Nanobody variants against an ESAT-6-like protein from Corynebacterium

The starting design is a nanobody of 117 residues, and its target is an ESAT-6-like protein from Corynebacterium, a helical protein whose sequence here may be one domain of a longer chain. How the starting design sits is an open question: no placement on the target is predicted with confidence. Complex structures and binding outcomes on this page are all computed, and none has been measured. Residues are numbered sequentially along each chain, not by an antibody scheme. CDR1, CDR2 and CDR3 are the nanobody's three binding loops. Each variant is made from the current lead, which at first is the starting design.

Target sequence: MSQFKTEADVMRSTADHADNVNADVNREIDRIQDVAQSVRSSWEGRAQQSFDQLMIKYDDAQRRLTEALSDISNNIRDNAKNFENTDVTTTDNIDRIAATPGLAL

Starting design: QVQLVESGGGLVQAGGSLRLSCAASGISGEIRRSAWYRQDPGKQRALVARIFSSGVTYYDDSVKGRFTISRDNAKNTVHLQMNSLKPEDTAVYYCNARLRGSPVEYWGQGTQVTVSS

Modelled complex:
């Protein structure tokens, strides 16, 4: 192991992974939506209207899922930032206390 | 980095028309889907209209035949033409967009539409 990772760095890595998974899911759902829209053009009247209402609800559910996943990853990043600010403040206090030249490490 | 800016809202009498515009900047890729939502005080945002990059559109039943969503890909601009406005159409209107292959939803700041009787 050539690197030490902090808890905040692990949090950010986890959030990045969640974002990548979210992107993969959206890419697959985009592909499914493209297929659904190509089929729509061959329907007429009430069948097309019913399909449109279903697709609106489906797309809205996808949107809410995507937002929830993004909120989770963003909350993880906010927690990492707050953890770093607490860690930095603690470090600054320790440094201030240890400002004496004789702090031998 | 991506910003959506709505314009065209205002006060109009019932039976009148407004055209909302949503300009997107900072785009690096294709906008897969754009939408207009509206929000009444104390309620959640409700879908008004959607347009996909393919050109396919979807409308809420309450606005079909009165509202038209359209898109100018060269300018990354989406429009909502609102005709035959009713007092019930009074709301804050929000532009929404998602890029192809991205999980991120972008929202504008909202523009007020007020329809007086």
């Amino acid at each position: 192991m050539s690197q030490f990772k902090t808890e905040a760095d692990v949090m950010r890595s986890t959030a990045d992974h969640a974002d990548n998974v979210n992107a993969d899911v959206n890419r697959e759902i985009d592909r499914i939506q493209d297929v659904a829209q190509s089929v729509r053009s061959s329907w007429e009247g009430r069948a097309q209207q019913s399909f449109d209402q279903l697709m609106i609800k489906y797309d809205d559910a996808q949107r809410r899922l995507t937002e929830a996943l993004s909120d989770i990853s963003n909350n993880i990043r906010d927690n990492a930032k707050n953890f770093e600010n607490t860690d930095v403040t603690t470090t600054d206090n320790i440094d201030r206390i240890a400002a004496t030249p004789g702090l031998a490490l | 980095q991506v910003q959506l800016v709505e314009s065209g809202g205002g006060l109009v009498q019932a039976g009148g028309s407004l055209r909302l515009s949503c300009a997107a900047s900072g785009i690096s890729g294709e906008i897969r889907r754009s939408a207009w939502y509206r929000q009444d005080p104390g309620k959640q945002r409700a879908l008004v209209a959607r347009i996909f990059s393919s050109g396919v559109t979807y409308y809420d039943d309450s606005v079909k035949g009165r509202f038209t969503i359209s898109r100018d890909n060269a300018k990354n601009t989406v429009h909502l033409q609102m005709n035959s406005l009713k007092p019930e159409d009074t709301a804050v209107y929000y532009c929404n967009a998602r890029l192809r292959g991205s999980p991120v939803e972008y929202w504008g700041q909202g523009t007020q539409v007020t329809v007086s009787s």

1. The first variant has phenylalanine in place of Arg33 in CDR1 and histidine in place of Arg50 in CDR2. Predicted affinity is lower, and the starting design remains the current lead. Neither design has a reliable placement, so there are no contacts to explain the drop. What is certain is that the binder gives up the full positive charge of two arginines.

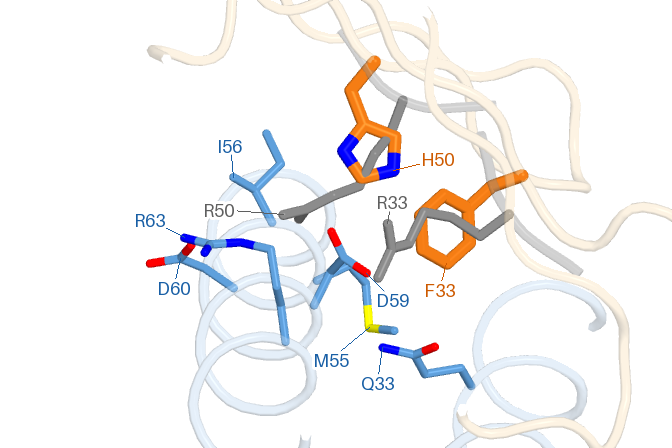
Phenylalanine in place of Arg33 and histidine in place of Arg50, near target residues Gln33, Ile56, Asp59 and Arg63; old side chains are gray, new ones orange and the target's blue. Each close-up shows one of several predicted models, with close polar atoms joined by dashes; the description keeps to bonds found in a majority of the models.

2. Here leucine stands in place of Phe52 in CDR2, and lysine in place of Arg98 in CDR3. Computed binding goes up, and this variant becomes the current lead. A placement now emerges. The binder's Leu52 packs against the target's Ile56 and Asp59, while its Lys98 forms a salt bridge with target Asp30 and a hydrogen bond with target Asn26. With no trusted earlier pose to compare, the gain can't be assigned to either replacement.

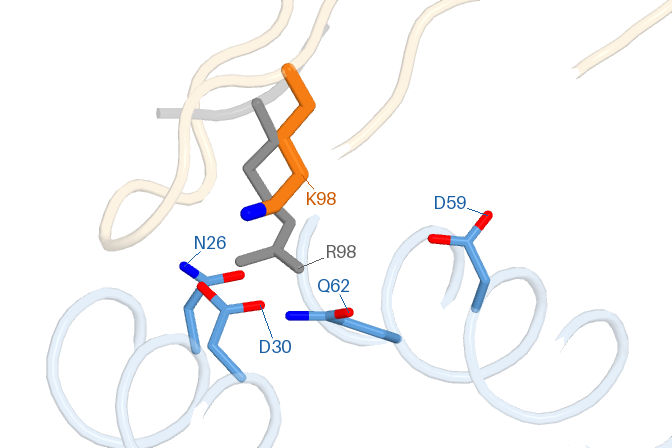
Lysine in place of Arg98, near target residues Asn26, Asp30, Asp59 and Gln62.

3. This variant carries tyrosine in place of Arg32 in CDR1 and lysine in place of Arg100 in CDR3. Predicted affinity is higher, so both replacements are carried forward. Arg32 had a salt bridge with target Asp30 and a hydrogen bond to target Gln33; Tyr32 instead packs across Asp30, Gln33 and Asp34 and hydrogen-bonds to Asp34. Arg100 had a salt bridge with Asp34, whereas Lys100 only grazes Asp30. Elsewhere, the binder's Arg33 and Tyr37 gain hydrogen bonds to target Gln62 and Arg63, while Arg50 loses a salt bridge with Asp60. The broad aromatic face of Tyr32 may help, though the pair was tested together.

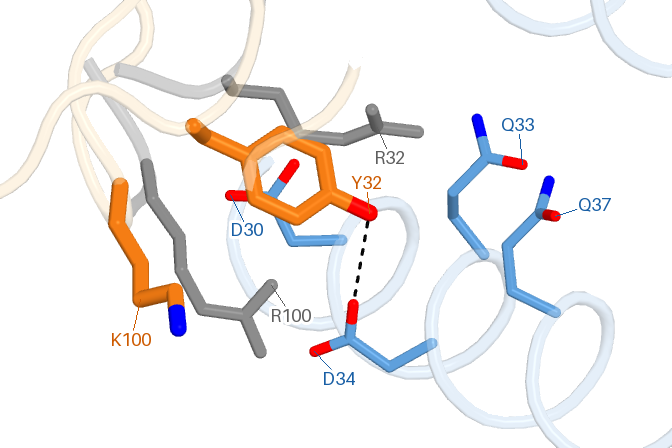
Tyrosine in place of Arg32 and lysine in place of Arg100, near target residues Asp30, Gln33, Asp34 and Gln37.

4. Two CDR2 replacements come next: glutamate in place of Val56 and glutamine in place of Tyr59. Computed binding goes up again, making this the current lead. Val56 packed on the target's Arg40; Glu56 forms a salt bridge with that arginine and packs on target Gln37. Residue 59 has no steady contact before or after. The new pairing of opposite charges is a plausible source of the gain, which comes despite the loss of Tyr58's packing on target Asp52 and of a backbone hydrogen bond from Ser102 to target Asn26.

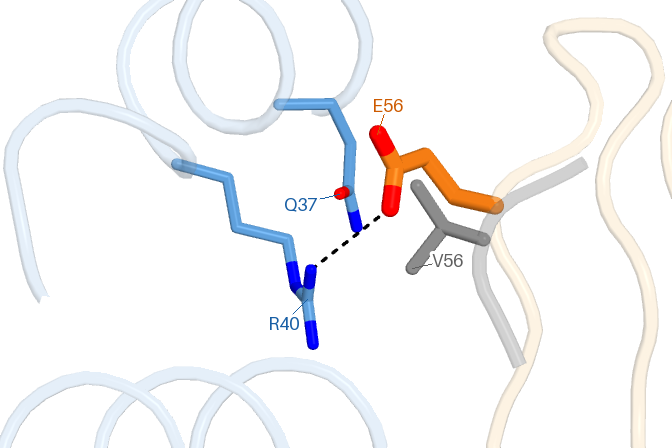
Glutamate in place of Val56, near target residues Gln37 and Arg40.

5. Glutamate in place of Tyr58 in CDR2 is combined with tryptophan in place of Lys98 in CDR3. Predicted affinity is much lower, and the lead is unchanged. In the lead, Tyr58 packs on target Gln53 and Ile56 and hydrogen-bonds to Gln53, while Lys98 pairs with Asp30 and packs on Gln62. The variant has no dependable placement. Tryptophan carries no charge to answer Asp30, which probably contributes.

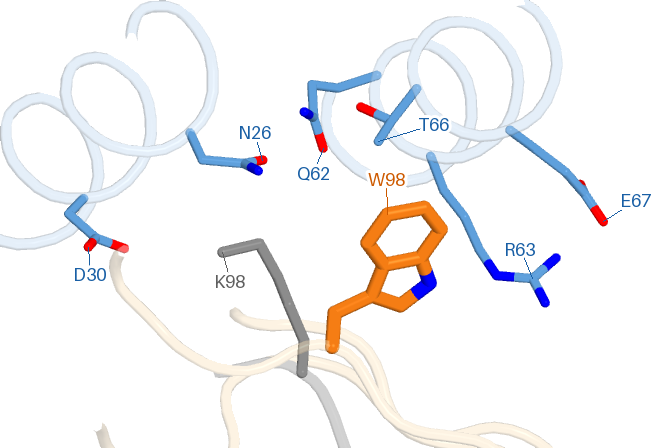
Tryptophan in place of Lys98, near target residues Asn26, Asp30, Gln62 and Arg63.

6. Asparagine replaces Leu52 and phenylalanine replaces Tyr58, both in CDR2. Computed binding goes down sharply; the current lead stays. Leu52 had packed on target Gln33 and Gln37, and Tyr58 on Gln53 and Ile56, with a hydrogen bond to Gln53. None of this can be traced in the variant, whose pose is uncertain. One likely factor is that asparagine is polar and a poor substitute for leucine's greasy packing.

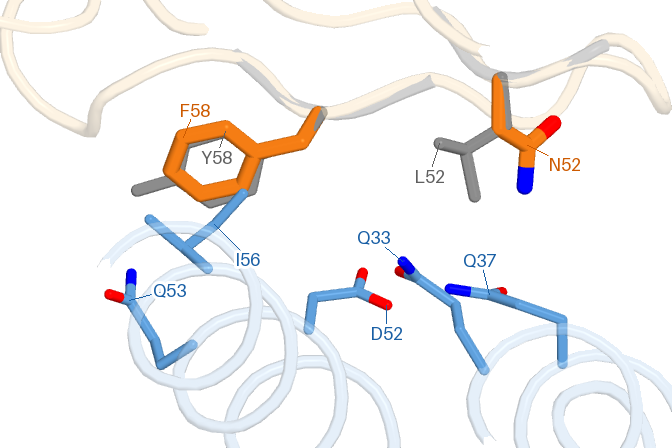
Asparagine in place of Leu52 and phenylalanine in place of Tyr58, laid onto the earlier design's pose, near target residues Gln33, Gln37, Gln53 and Ile56.

7. Asparagine in place of Leu52 returns, this time with serine in place of Gly101 in CDR3. Again predicted affinity is far lower, and the lead holds. Besides Leu52's packing on Gln33 and Gln37, the lead has a hydrogen bond from the backbone of Gly101 to target Asp30. The variant offers no clear pose in which to look for either. Asn52 has now failed with two different partners, which is consistent with a need for a greasy side chain but doesn't isolate it.

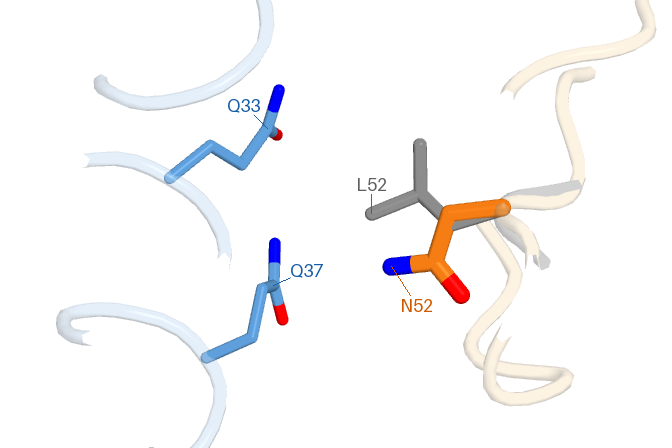
Asparagine in place of Leu52, laid onto the earlier design's pose, near target residues Gln33 and Gln37.

8. In CDR3, alanine takes the place of Pro103 and aspartate the place of Glu105. The result is a large fall in predicted affinity, and neither replacement is kept. Pro103 packs on the target's Asn22, Ala23, Asn26 and Thr66, and Glu105 forms a salt bridge with target Arg63. The variant's placement is unclear. Aspartate keeps the negative charge but is shorter, so it may not reach Arg63 as well.

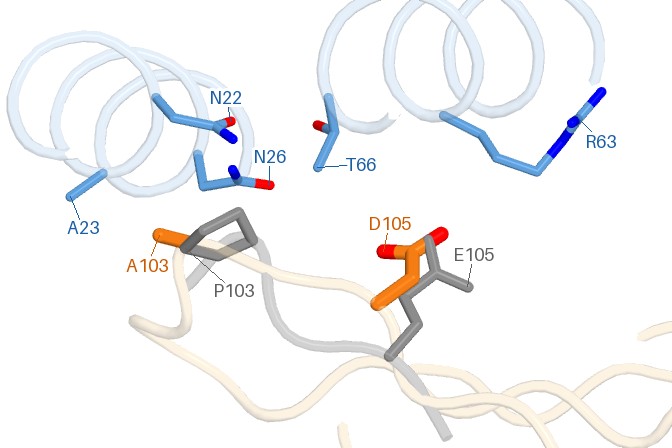
Alanine in place of Pro103 and aspartate in place of Glu105, near target residues Asn22, Ala23, Asn26 and Arg63.

9. Two neighbors in CDR1 change: glutamine in place of Tyr32 and leucine in place of Arg33. Computed binding goes down by a wide margin, leaving the current lead as it was. Tyr32 packs on target Asp30, Gln33 and Asp34; Arg33 has a salt bridge with Asp59 and a hydrogen bond to Gln62, even with the like-charged Arg63 close by. No trustworthy pose remains. Leucine can't form a salt bridge with Asp59, a probable part of the loss.

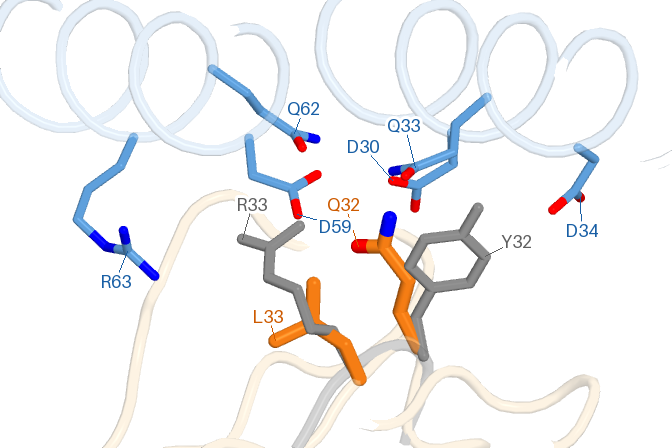
Glutamine in place of Tyr32 and leucine in place of Arg33, laid onto the earlier design's pose, near target residues Asp30, Asp34, Asp59 and Gln62.

10. Tyrosine goes in place of Arg50 in CDR2, and another tyrosine in place of Gly101 in CDR3. Predicted affinity is much lower, so the lead stays. Arg50 packs on target Ile56 and forms a salt bridge with Asp59, and the backbone of Gly101 hydrogen-bonds to Asp30. The variant's pose is too uncertain to show what survives. Losing the positive charge opposite Asp59 is one likely cost.

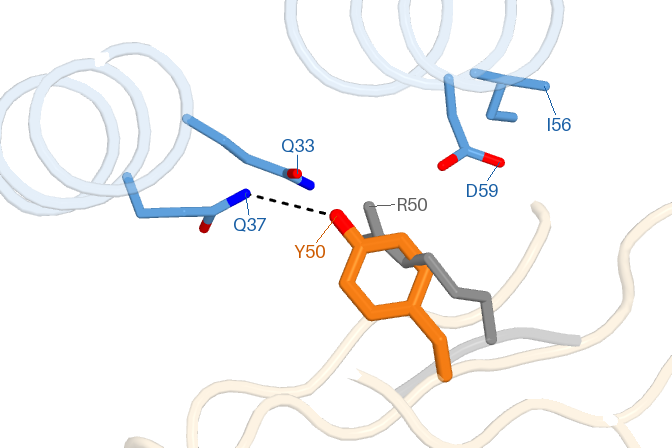
Tyrosine in place of Arg50, near target residues Gln33, Gln37, Ile56 and Asp59.

11. Lysine in place of Arg50 is paired with tryptophan in place of Ser102 in CDR3. Computed binding again goes down heavily, and the lead is kept. Lysine preserves the charge that faced Asp59, so charge loss can't explain this result. Ser102 makes only slight contact with target Asn26 and Asp30, and the much larger tryptophan may not fit there. With no firm pose for the variant, that remains a guess.

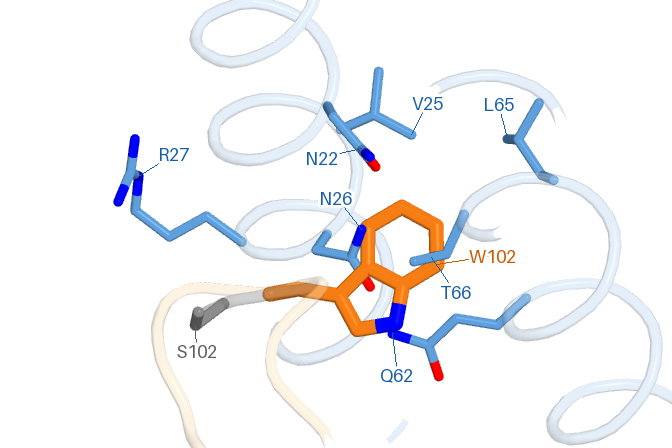
Tryptophan in place of Ser102, laid onto the earlier design's pose, near target residues Asn22, Asn26, Arg27 and Gln62.

12. Threonine in place of Ser28 in CDR1 joins arginine in place of Lys100 in CDR3. Predicted affinity is higher, and this variant becomes the current lead. Residue 28 has no steady contact either way. Lys100 merely brushed target Asp30, while Arg100 makes a salt bridge with Asp34. That ion pair may outweigh what is lost: Tyr58's hydrogen bond to Gln53 and Pro103's packing on Asn26 and Thr66.

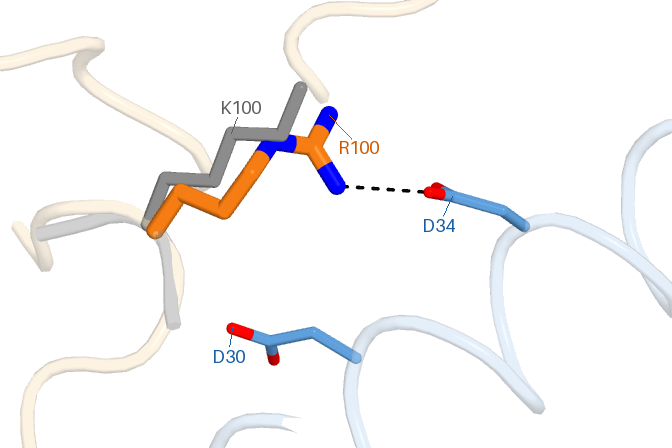
Arginine in place of Lys100, near target residues Asp30 and Asp34.

13. Phenylalanine replaces Leu52 in CDR2 and arginine replaces Lys98 in CDR3. Computed binding goes down a great deal, and the lead is unchanged. Yet Phe52 still packs on target Gln33 and Gln37, and Arg98 still pairs with Asp30. Tyr32 and Ser54 even gain hydrogen bonds to Gln37, while Arg33 loses its own to Gln62. These contacts don't account for so large a drop.

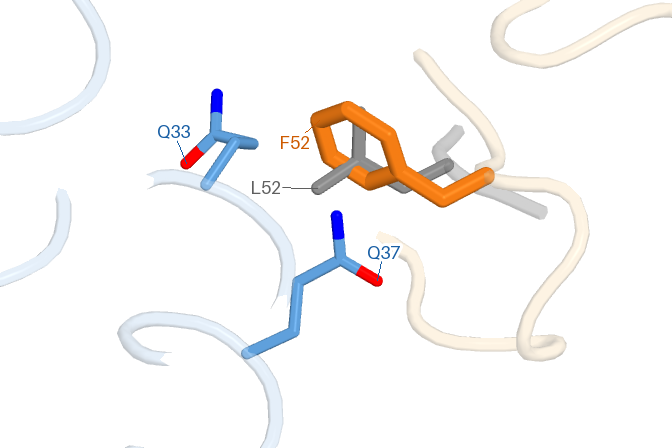
Phenylalanine in place of Leu52, near target residues Gln33 and Gln37.

14. Tyrosine in place of Arg50 is tried again, now with aspartate in place of Leu99 in CDR3. Predicted affinity is far lower, and the lead remains. Arg50's packing on Ile56 and salt bridge with Asp59 are no longer supported by a clear pose. Leu99 lies at the edge of contact with target Asp30, so an aspartate there would probably bring two negative charges near each other.

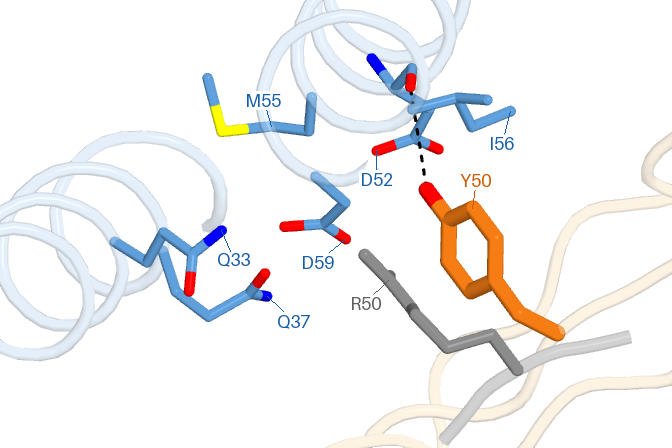
Tyrosine in place of Arg50, near target residues Gln33, Gln37, Ile56 and Asp59.

15. Serine in place of Arg33 in CDR1 comes with isoleucine in place of Glu105 in CDR3. Computed binding goes down steeply; neither replacement is carried forward. In the lead, Arg33 pairs with target Asp59 and Glu105 with target Arg63. Both new side chains are uncharged and can form neither salt bridge, a reasonable explanation for the variant's lack of a settled pose.

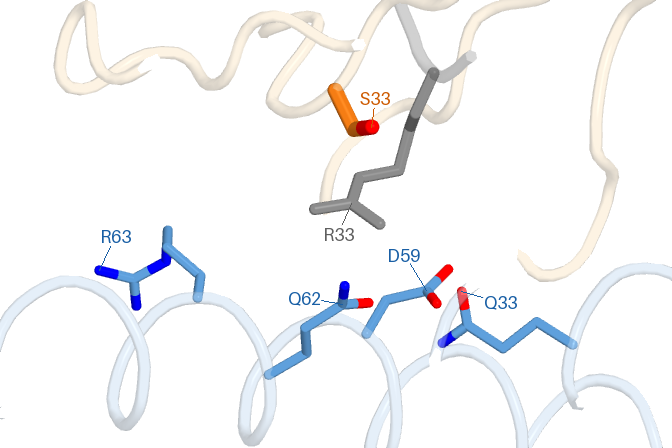
Serine in place of Arg33, near target residues Gln33, Asp59, Gln62 and Arg63.

16. Methionine stands in place of Tyr58 in CDR2 and glycine in place of Ser102 in CDR3. Predicted affinity is much lower, and the current lead stands. Tyr58 packs on target Asp52 and Ile56; Met58 packs on Asp52 and Met55. Gly102, like Ser102, barely meets Asn26. Glu56 loses its salt bridge with Arg40, and Pro103 its packing on Ala23. The lost ion pair may matter, but the contacts only partly explain the size of the fall.

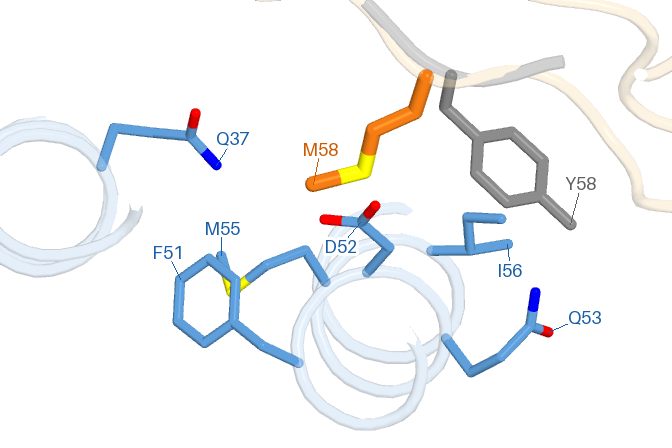
Methionine in place of Tyr58, near target residues Asp52, Gln53, Met55 and Ile56.

17. Lysine in place of Tyr32 in CDR1 is joined by histidine in place of Lys98 in CDR3. Computed binding goes down strongly, with no change of lead. Tyr32 packs on target Asp30, Gln33 and Asp34 and hydrogen-bonds to Asp34 and to the backbone of Asp30, and Lys98 pairs with Asp30. The variant gives no reliable pose. Histidine is mostly uncharged at neutral pH, so it is probably a weaker partner for Asp30.

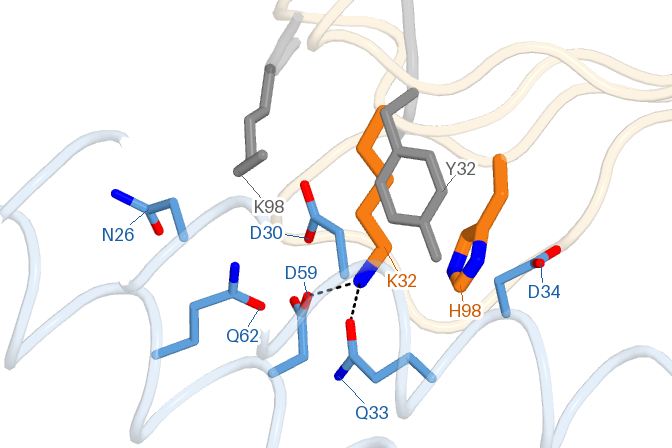
Lysine in place of Tyr32 and histidine in place of Lys98, near target residues Asp30, Gln33, Asp34 and Gln62.

18. Valine replaces Arg33 in CDR1 and phenylalanine replaces Glu105 in CDR3. Predicted affinity is far lower, and the lead is retained. Arg33's salt bridge with Asp59 and Glu105's with Arg63 both need charge, which valine and phenylalanine lack. That probably contributes to the loss of a clear placement, though the two effects can't be separated.

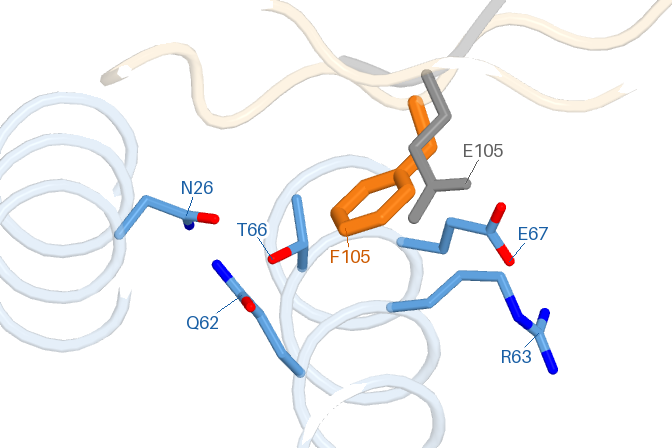
Phenylalanine in place of Glu105, near target residues Asn26, Gln62, Arg63 and Thr66.

The overall best is the variant from paragraph 12. Its predicted affinity is far higher than that of the starting design, and its modelled interface is held with moderate confidence. It differs from the start by Thr28, Tyr32, Leu52, Glu56, Gln59 and Lys98; residue 100 is arginine again, as it was at first.

Final design: QVQLVESGGGLVQAGGSLRLSCAASGITGEIYRSAWYRQDPGKQRALVARILSSGETYQDDSVKGRFTISRDNAKNTVHLQMNSLKPEDTAVYYCNAKLRGSPVEYWGQGTQVTVSS

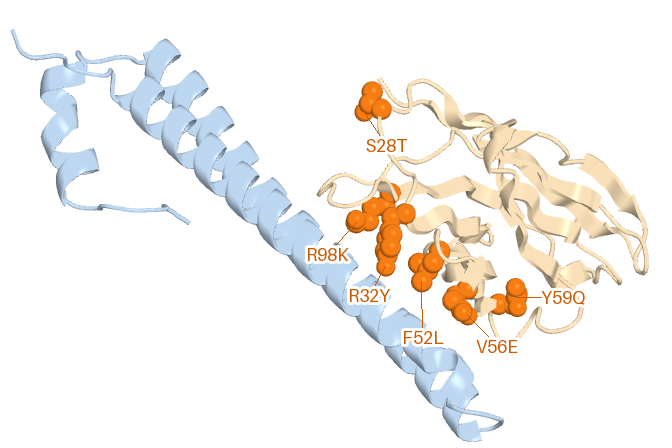
The whole final complex, with the target pale blue, the binder pale orange and the side chains that differ from the start shown as orange spheres.

What this target wants from a binder

The predictions favor a binder that matches the charges on the target's helices. Positive side chains suit the acidic residues: Arg33 and Arg50 face Asp59, Lys98 faces Asp30 and Arg100 faces Asp34. Negative ones suit the basic residues: Glu56 faces Arg40 and Glu105 faces Arg63. Charge alone isn't a guarantee, since lysine at 50, arginine at 98 and aspartate at 105 all appear in variants with much weaker predicted binding. Position 100 is less clear, because lysine and arginine each arrived there in an improved pair.

Between the charges, the predictions favor Tyr32 over Asp30, Gln33 and Asp34, Leu52 against Gln33 and Gln37, Tyr58 against Asp52 and Ile56, and Pro103 against Asn22 and Ala23. Gly101 adds a backbone hydrogen bond to Asp30.

The things to avoid are uncharged side chains at 33 and 105, asparagine at 52, and probably an acid at 99 or bulk at 101 and 102. Every variant changed two residues at once, so these remain leanings, not proven rules for single positions.